The target was arf-GAP with SH3 domain, ANK repeat and PH domain-containing protein 2-like, from Perciformes.

Target sequence: RKCQDPPELHGSVSASSPHAEKAYPKQRPKRVKAIYNCVADNPDELTFSEGEVIVVDGEEDQEWWLGHIEGDPMRRGAFPVTFVHFIAD

Starting minibinder: MGSDIEKKIRRYKSLLKNMLGIWKKFVEKHGDDDDDDDRDEYKKIIEKFKDLLKKLEDPDDIDEDDLEEIIEEIKDAEHEALDKIQKAKK

A model of the two together, with the target as the first chain:
């Protein structure tokens, strides 16, 4: 029996892809400001009030993005893009 | 498969519920009507949101083609309502 032989995969990664590092956006992360109140109707949606700033973490689709409240990363979820506008900072 | 459709239905039900609340509040602020076409127009938009939400509350017959059509109607109604709210705000 091979006792524990995970060593064979010491990273047969194609080391030509440093995507495992924080090579995310070369541009600034998107920040949007809520222009309407929104109440989550599902557990994976974000509840927010007009005026709060949301940091965009990703896109679920064209209409729904994923994000978290700036300064409160525990408040995160999907939100409708039409309820926010981009911040020009 | 079906879970993706169900998720979209939940997303757009959430959107419609929130849009209906936003729009009703907007109408209450502008609803001192001496009535004219404005009041009738506002009521038509309320009915449109309610009808769309009702379509999503009947899960028996919603397939992908039905859902795509409903979503396009939702986007159109949302755009109309938010555009009017935005113009009134500024």
């Amino acid at each position: 029996r091979k006792c524990q032989d995970p060593p064979e995969l010491h990273g047969s990664v194609s080391a030509s892809s440093p995507h495992a590092e924080k090579a995310y956006p070369k541009q600034r992360p998107k920040r949007v400001k809520a222009i309407y109140n929104c109440v989550a109707d599902n557990p994976d949606e974000l509840t927010f009030s007009e005026g709060e700033v949301i940091v965009v973490d990703g896109e679920e689709d064209q209409e729904w993005w994923l994000g978290h409240i700036e300064g409160d990363p525990m408040r995160r979820g999907a939100f409708p893009v039409t309820f926010v506008h981009f911040i020009a900072d | 498969m079906g879970s993706d459709i169900e998720k979209k239905i939940r997303r757009y039900k959430s959107l419609l519920k929130n849009m209906l609340g936003i729009w009703k509040k907007f109408v209450e602020k502008h609803g001192d009507d001496d009535d004219d076409d404005d009041r009738d127009e506002y009521k038509k938009i309320i009915e449109k949101f309610k009808d769309l939400l009702k379509k999503l509350e009947d899960p028996d017959d919603i397939d992908e083609d039905d859902l795509e059509e409903i979503i396009e109607e939702i986007k159109d109604a949302e755009h109309e309502a938010l555009d009017k709210i935005q113009k009134a705000k500024k």

All structures and effects described here came from computation, and none was measured by experiment.

When K7F, R11F, I22Y and L82T were introduced into the starting binder, predicted binding was greatly weakened. K7 had formed a salt bridge with the target's E60, and R11 with its D44, E45 and E60, while I22 and L82 lay against its Y36. The variant could not be placed on the target with confidence. Phenylalanines cannot pair with carboxylates, a plausible cause, although the four changes were not separated. The starting design remained the current lead.

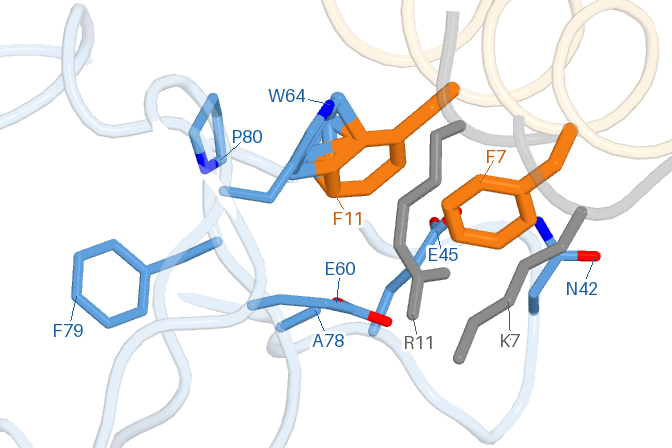
R11F and K7F near the target's E45, E60 and W64, with old side chains in gray, new ones in orange and target residues in blue. Only one of the repeated predictions is pictured each time, with dashes for its possible hydrogen bonds; the text goes by what most predictions agree on, which may be fewer bonds.

The K89D substitution was predicted to be neutral with respect to affinity. K89, in the binder's third helix, had paired with the target's E50, whereas aspartate found no lasting partner. That salt bridge apparently contributed little, perhaps because water competes well for an exposed lysine. The change was not kept.

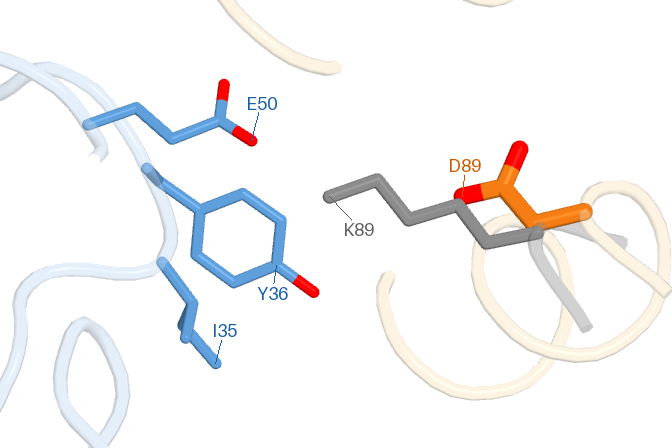
K89D beside the target's I35, Y36 and E50.

Following R11Q, the modelled complex was far less stable. Glutamine still rested on the target's W64 and hydrogen-bonded to E60, but the salt bridges to D44, E45 and E60 were gone, as was the packing of the binder's K17 on the target's D41. This acidic cluster seemed to need a positive charge, for which a neutral hydrogen bond was a poor replacement. R11 was retained.

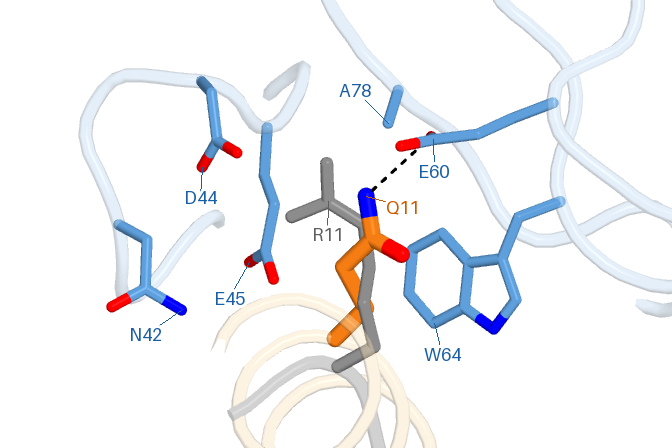
R11Q with the target's D44, E45, E60 and W64.

In terms of predicted binding, R10F, R11Y, L15I and K75I made the binder inferior to the current lead. It adopted a different pose, in which F10 lacked R10's contact with the target's N42. Y11 left the acidic cluster for the target's H85 and F86, I15 only grazed H85, and I75 lay on I35 and H85. These new contacts apparently did not compensate for the original ones, and the variant was discarded.

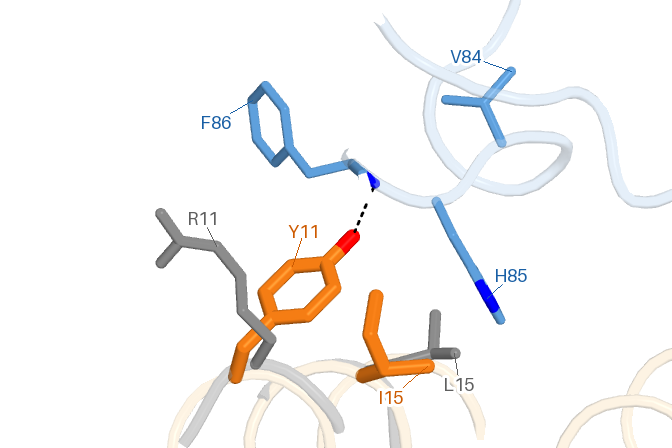
R11Y and L15I near the target's V84, H85 and F86, with the old binder superimposed on the new pose.

K89R, when placed in the current lead, favorably shifted computed binding. Arginine kept the salt bridge to the target's E50, added a hydrogen bond to the backbone of I35 and packed against Y36. Its broad, flat guanidinium group can engage several neighbors at once, which probably explained a gain where the lysine had been dispensable. This variant became the current lead.

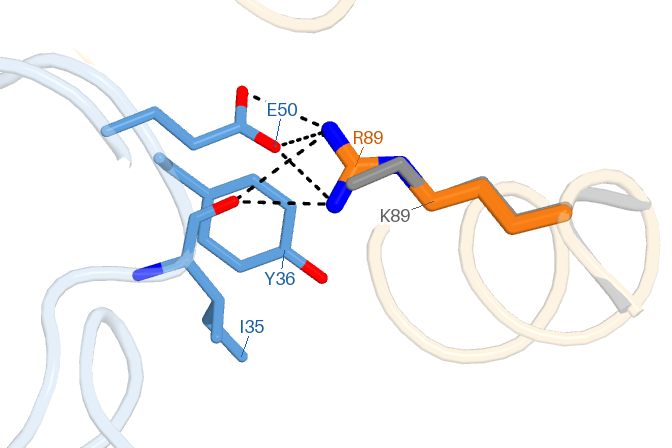
K89R beside the target's I35, Y36 and E50.

When M1S, D65R, K75R and L82Y were introduced, predicted binding was improved. Binder residue 82 moved from the target's Y36 and T82 to its I35 and H85, with a hydrogen bond to the histidine. R75 paired with the target's E63 as lysine had, and positions 1 and 65 stayed clear of the target. The binder's Y12 and L15 gained packing on W64, and Y12 a hydrogen bond to E63, while its Q86 and R89 lost contacts with Y36. The tyrosine at 82 was a plausible contributor, but was not tested alone. All four substitutions were carried forward.

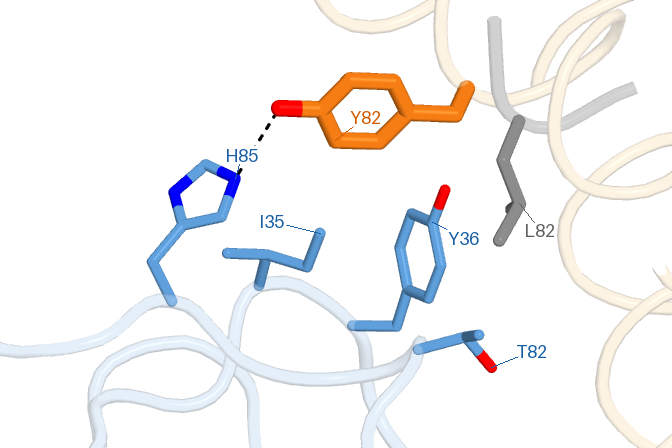
L82Y among the target's I35, Y36, T82 and H85.

The R11M, L15I, I22V and E78V substitutions sharply reduced predicted affinity. M11 kept the packing on the target's W64 but could form no salt bridges. I15 and V22 both lost the target's F83, and V78 could not reproduce glutamate's hydrogen bond to its T82. In light of R11Q, the missing charge might have sufficed, though thinner hydrophobic packing could have added to the loss. The current lead was unchanged.

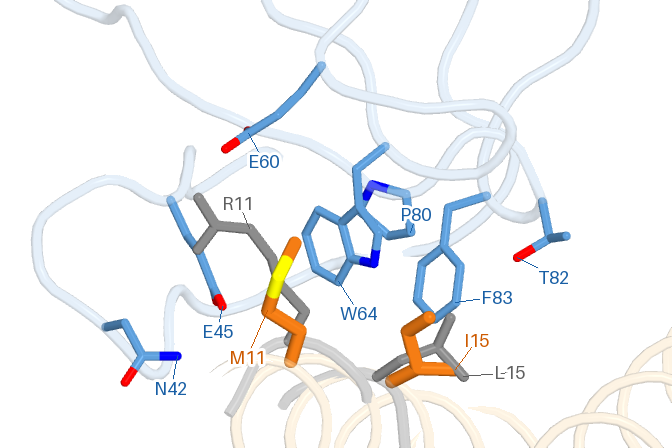
R11M and L15I with the target's E45, E60, W64, P80 and F83.

Following D61E in the binder, the modelled complex was about equally stable. Neither acid at this loop position made sustained contact with the target, so an extra methylene presumably had little to act on. The change was not adopted.

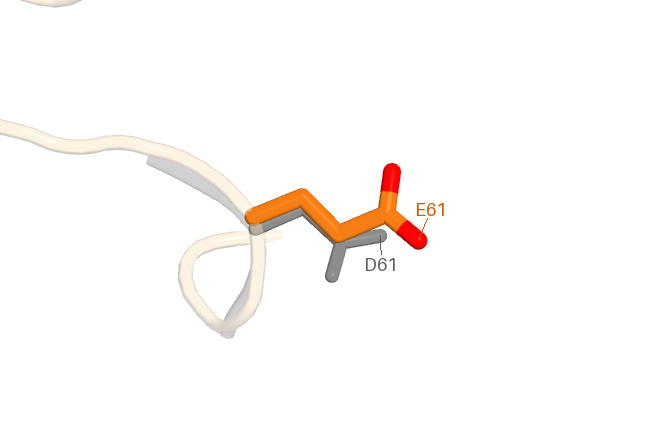
The binder's D61E, with no target residue near enough to be drawn.

In terms of predicted binding, R10K, Y12F, Y82F and I85L made the binder far inferior to the current lead. K10 and L85 preserved the contacts with the target's N42 and Y36, respectively. Without their hydroxyls, F12 and F82 lost the hydrogen bonds to its E63 and H85, and F82 settled on Y36, T82 and F83. These conservative changes were rejected, though the contacts did not clearly account for so large an effect.

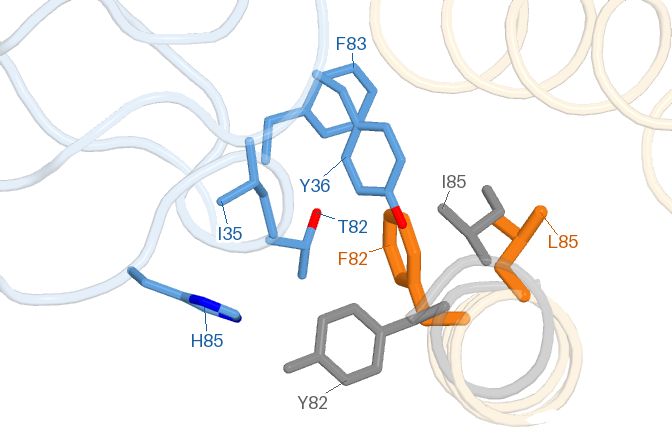
Y82F and I85L near the target's I35, Y36, T82, F83 and H85.

Y12W, M19R, I22L and R89Q, when placed in the current lead, shifted computed binding very unfavorably. W12 lay against the target's E63 without a hydrogen bond, and Q89 released I35 and E50. Both M19 and I22 had covered the target's Y36 and F83, but R19 touched only F83 and L22 only Y36. A charge and an altered shape may have suited this aromatic surface poorly, though no single cause was established. None of the changes was kept.

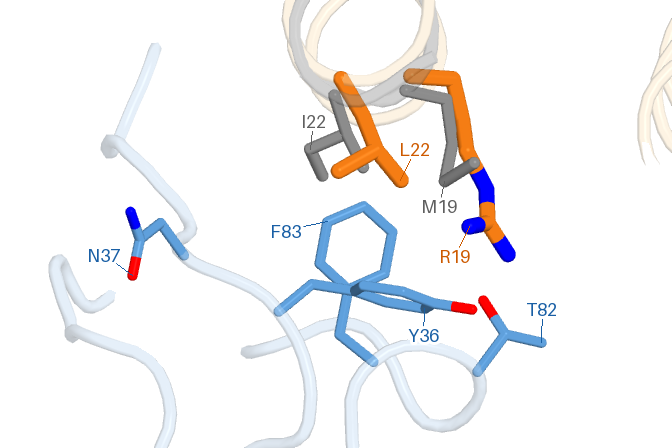
M19R and I22L beside the target's Y36 and F83.

When R11T, L15K, R75Q and E78D were introduced, predicted binding was severely weakened. No reliable pose emerged, so new contacts could not be assigned. The changes removed the arginines facing the target's acidic cluster and E63, shortened the acid facing its T82, and put a charge where leucine had met W64, P80 and F83. Losing R11 was again a likely factor, and the variant was dropped.

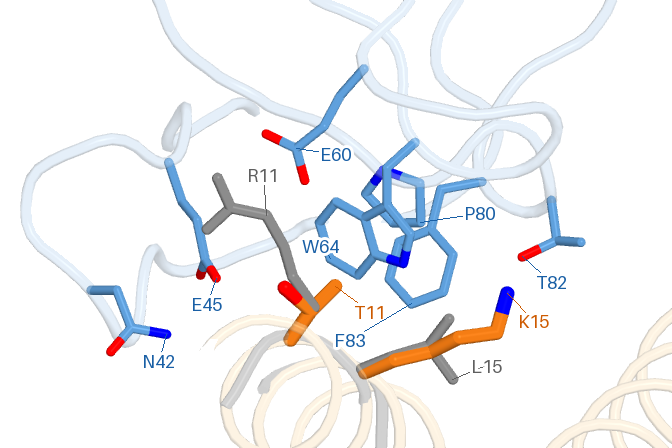
L15K and R11T near the target's E45, E60, W64, P80 and F83, with the variant superimposed on the earlier pose.

The K29E substitution was essentially neutral with respect to predicted affinity. Neither residue at this position in the binder's first helix engaged the target steadily, which probably explained why even a charge reversal was tolerated. The current lead kept its lysine.

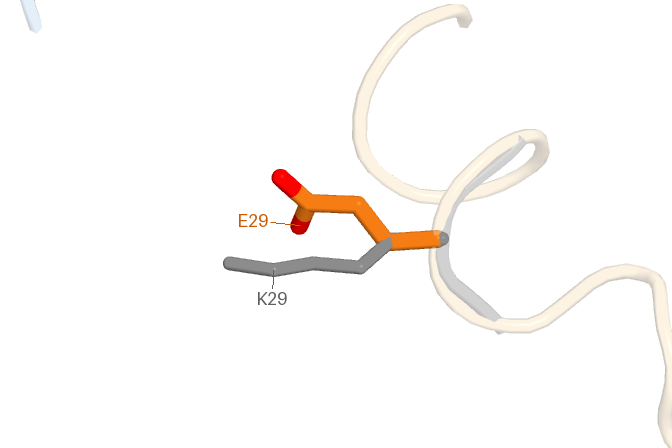
K29E with the old binder superimposed on the new pose and no target residue close enough to show.

Following G2L, Y12N, L15H and R89K, the modelled complex was about as stable as before. L2 made no contact, N12 let go of the target's E63 and W64, and K89 kept only the salt bridge to E50. H15 lost W64 and P80 but stayed on F83 and hydrogen-bonded to T82. That bond may have offset some losses, and Y12's contacts appeared dispensable in this setting. The variant was not carried forward.

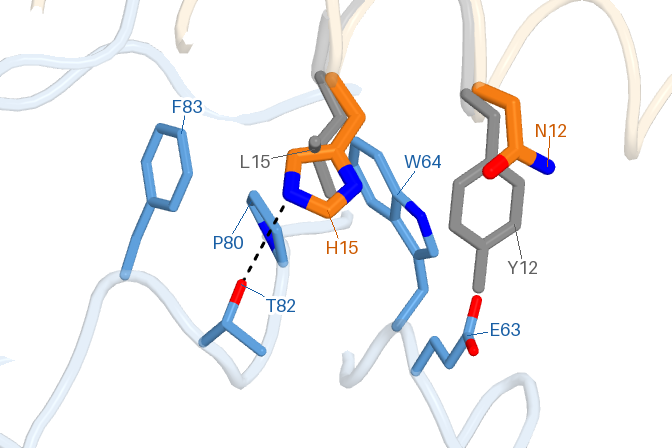
L15H and Y12N with the target's E63, W64, P80, T82 and F83.

In terms of predicted binding, K8R, R11E, S14E and L15F left the binder far inferior to the current lead. Its position on the target became uncertain. R11 and S14 had both bonded to the target's E45, and glutamates here would be expected to repel that acid and its neighbors. Any effect of the bulkier F15, or of changing K8, which had only brushed the target's D61, could not be distinguished. The variant was rejected.

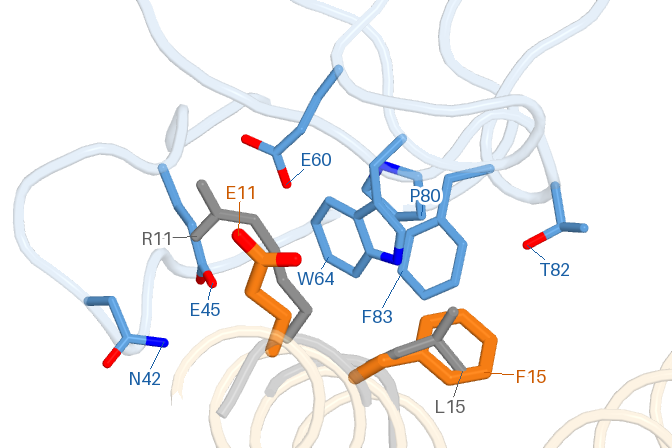
R11E and L15F near the target's E45, E60, W64 and F83, with the variant superimposed on the earlier pose.

Y12W, R75H, Q86A and R89F, when placed in the current lead, shifted computed binding strongly for the worse. W12 no longer hydrogen-bonded to the target's E63, and H75 scarcely reached it. A86 lost a marginal contact, and F89 gave up I35 and E50. Removing polar contacts at both E63 and E50, with no replacement, may have been cumulative. The current lead stood.

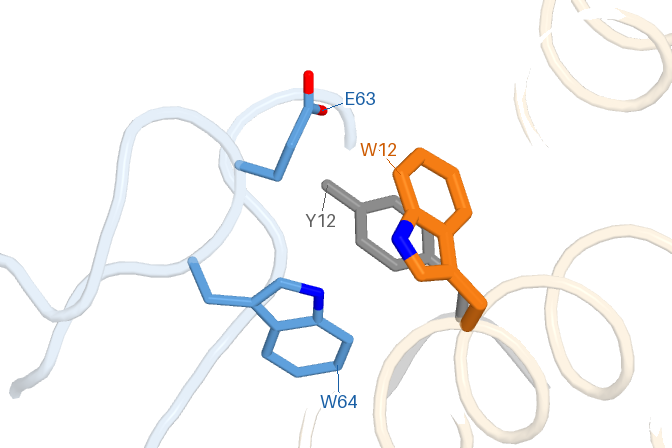
Y12W beside the target's E63 and W64.

When Y12R, D35S, D40A and R89K were introduced, predicted binding was left essentially unchanged. R12 traded tyrosine's contacts for salt bridges with the target's D61 and E63, while binder positions 35 and 40 remained off the interface. K89 held the target's E50 but not I35, and the binder's L15 lost W64 and F83. The new charge pairing may have balanced these losses, and the variant was not adopted.

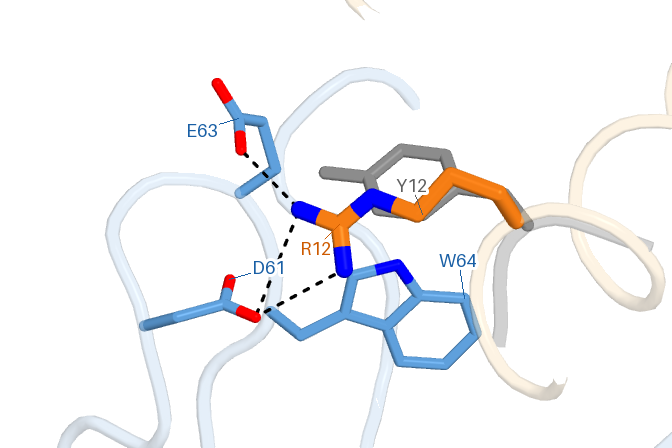
Y12R with the target's D61, E63 and W64.

The Y12L, L15M, E78R and Y82I substitutions were together neutral with respect to predicted affinity. L12 lost touch with the target, but M15 still covered its P80 and F83, and R78 formed a salt bridge with E63 while resting on T82. I82 moved from the target's I35 and H85 to Y36. Neither tyrosine's hydrogen bond was therefore indispensable, perhaps because other contacts compensated. The current lead was retained.

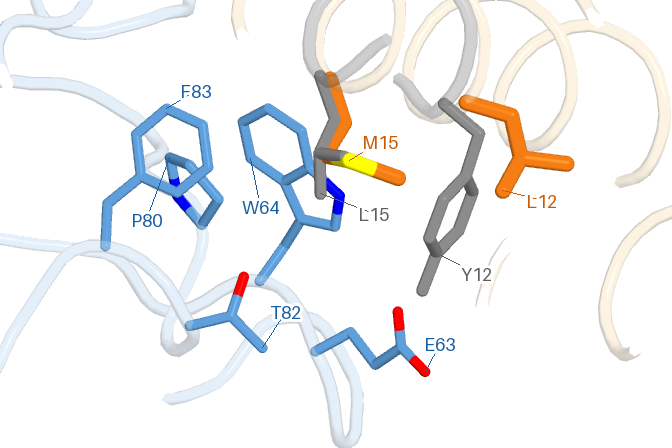
L15M and Y12L near the target's E63, W64, P80 and F83.

Following K17P, the modelled complex was much less stable. The lysine had packed and paired with the target's D41, whereas proline did neither, and the binder's R10, Y12 and M19 also lost contacts. Proline lacks the backbone NH that a helix needs, so distortion of the first helix may have mattered as much as the lost charge. K17 was kept.

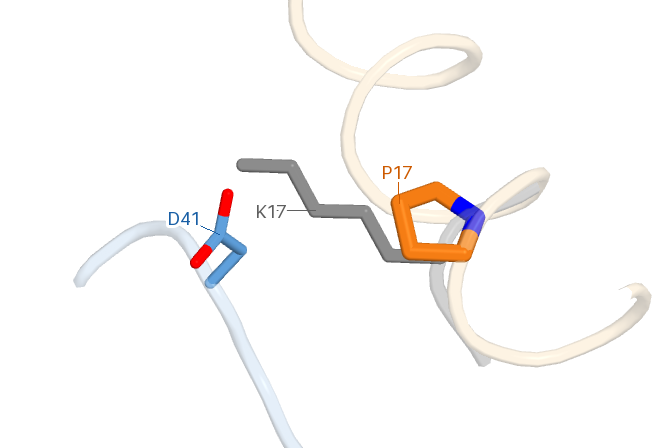
K17P beside the target's D41.

In terms of predicted binding, I22M made the binder far inferior to the current lead, and it was rejected. Methionine touched the target's Y36 but not F83, and the binder's Y12 and L15 also lost packing. Valine and leucine at position 22 had likewise missed F83, suggesting that isoleucine's particular shape, beyond its hydrophobicity, let it span both rings.

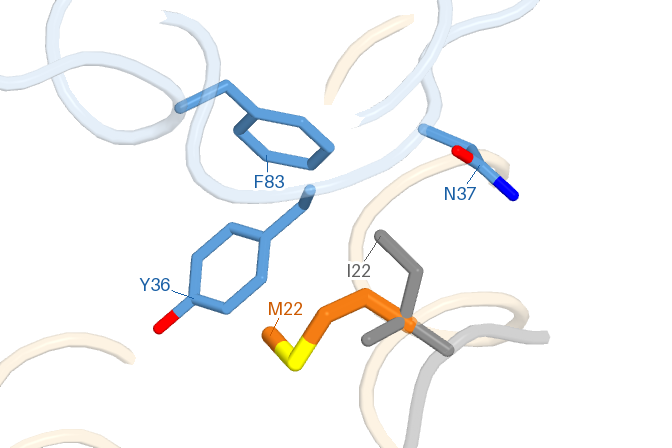
I22M with the target's Y36, N37 and F83.

The best design overall carried M1S, D65R, K75R, L82Y and K89R. It was predicted to bind far better than the starting design, with a confidently modelled interface.

Final sequence: SGSDIEKKIRRYKSLLKNMLGIWKKFVEKHGDDDDDDDRDEYKKIIEKFKDLLKKLEDPDDIDERDLEEIIEEIRDAEHEAYDKIQKARK

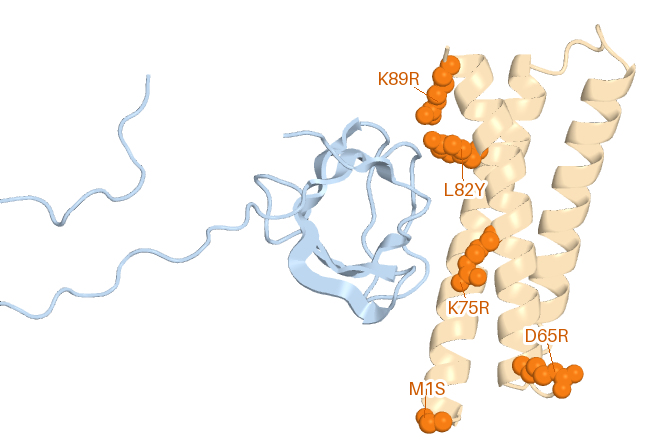
The final complex, with the target in pale blue, the binder in pale orange and side chains that differ from the start as orange spheres.

The predictions favored a binder whose first helix matched both the acidic and the aromatic surfaces of the target. The clearest preferences were for arginine at binder position 11, against the target's D44, E45, E60 and W64, and isoleucine at 22, across its Y36 and F83. The binder's K7 and K17 supplied further positive charge for E60 and D41, and its L15 and M19 extended the nonpolar packing around F83. The binder's R10, S14 and N18 hydrogen-bonded to the target's N42, E45 and V39, respectively, though none was varied alone.

On the third helix, the predictions favored arginine at 89, reaching the target's E50 and the I35 backbone, although lysine was tolerated in some combinations. Y82 against the target's H85 and R75 against its E63 were favored only as part of a group. Positions 12, 15, 78 and 82 accepted some alternatives alongside other changes, and substitutions at 29 and 61 made little difference. The changes to avoid, on these predictions, were a neutral or acidic residue at 11, a reshaped side chain at 22 and a proline within the first helix.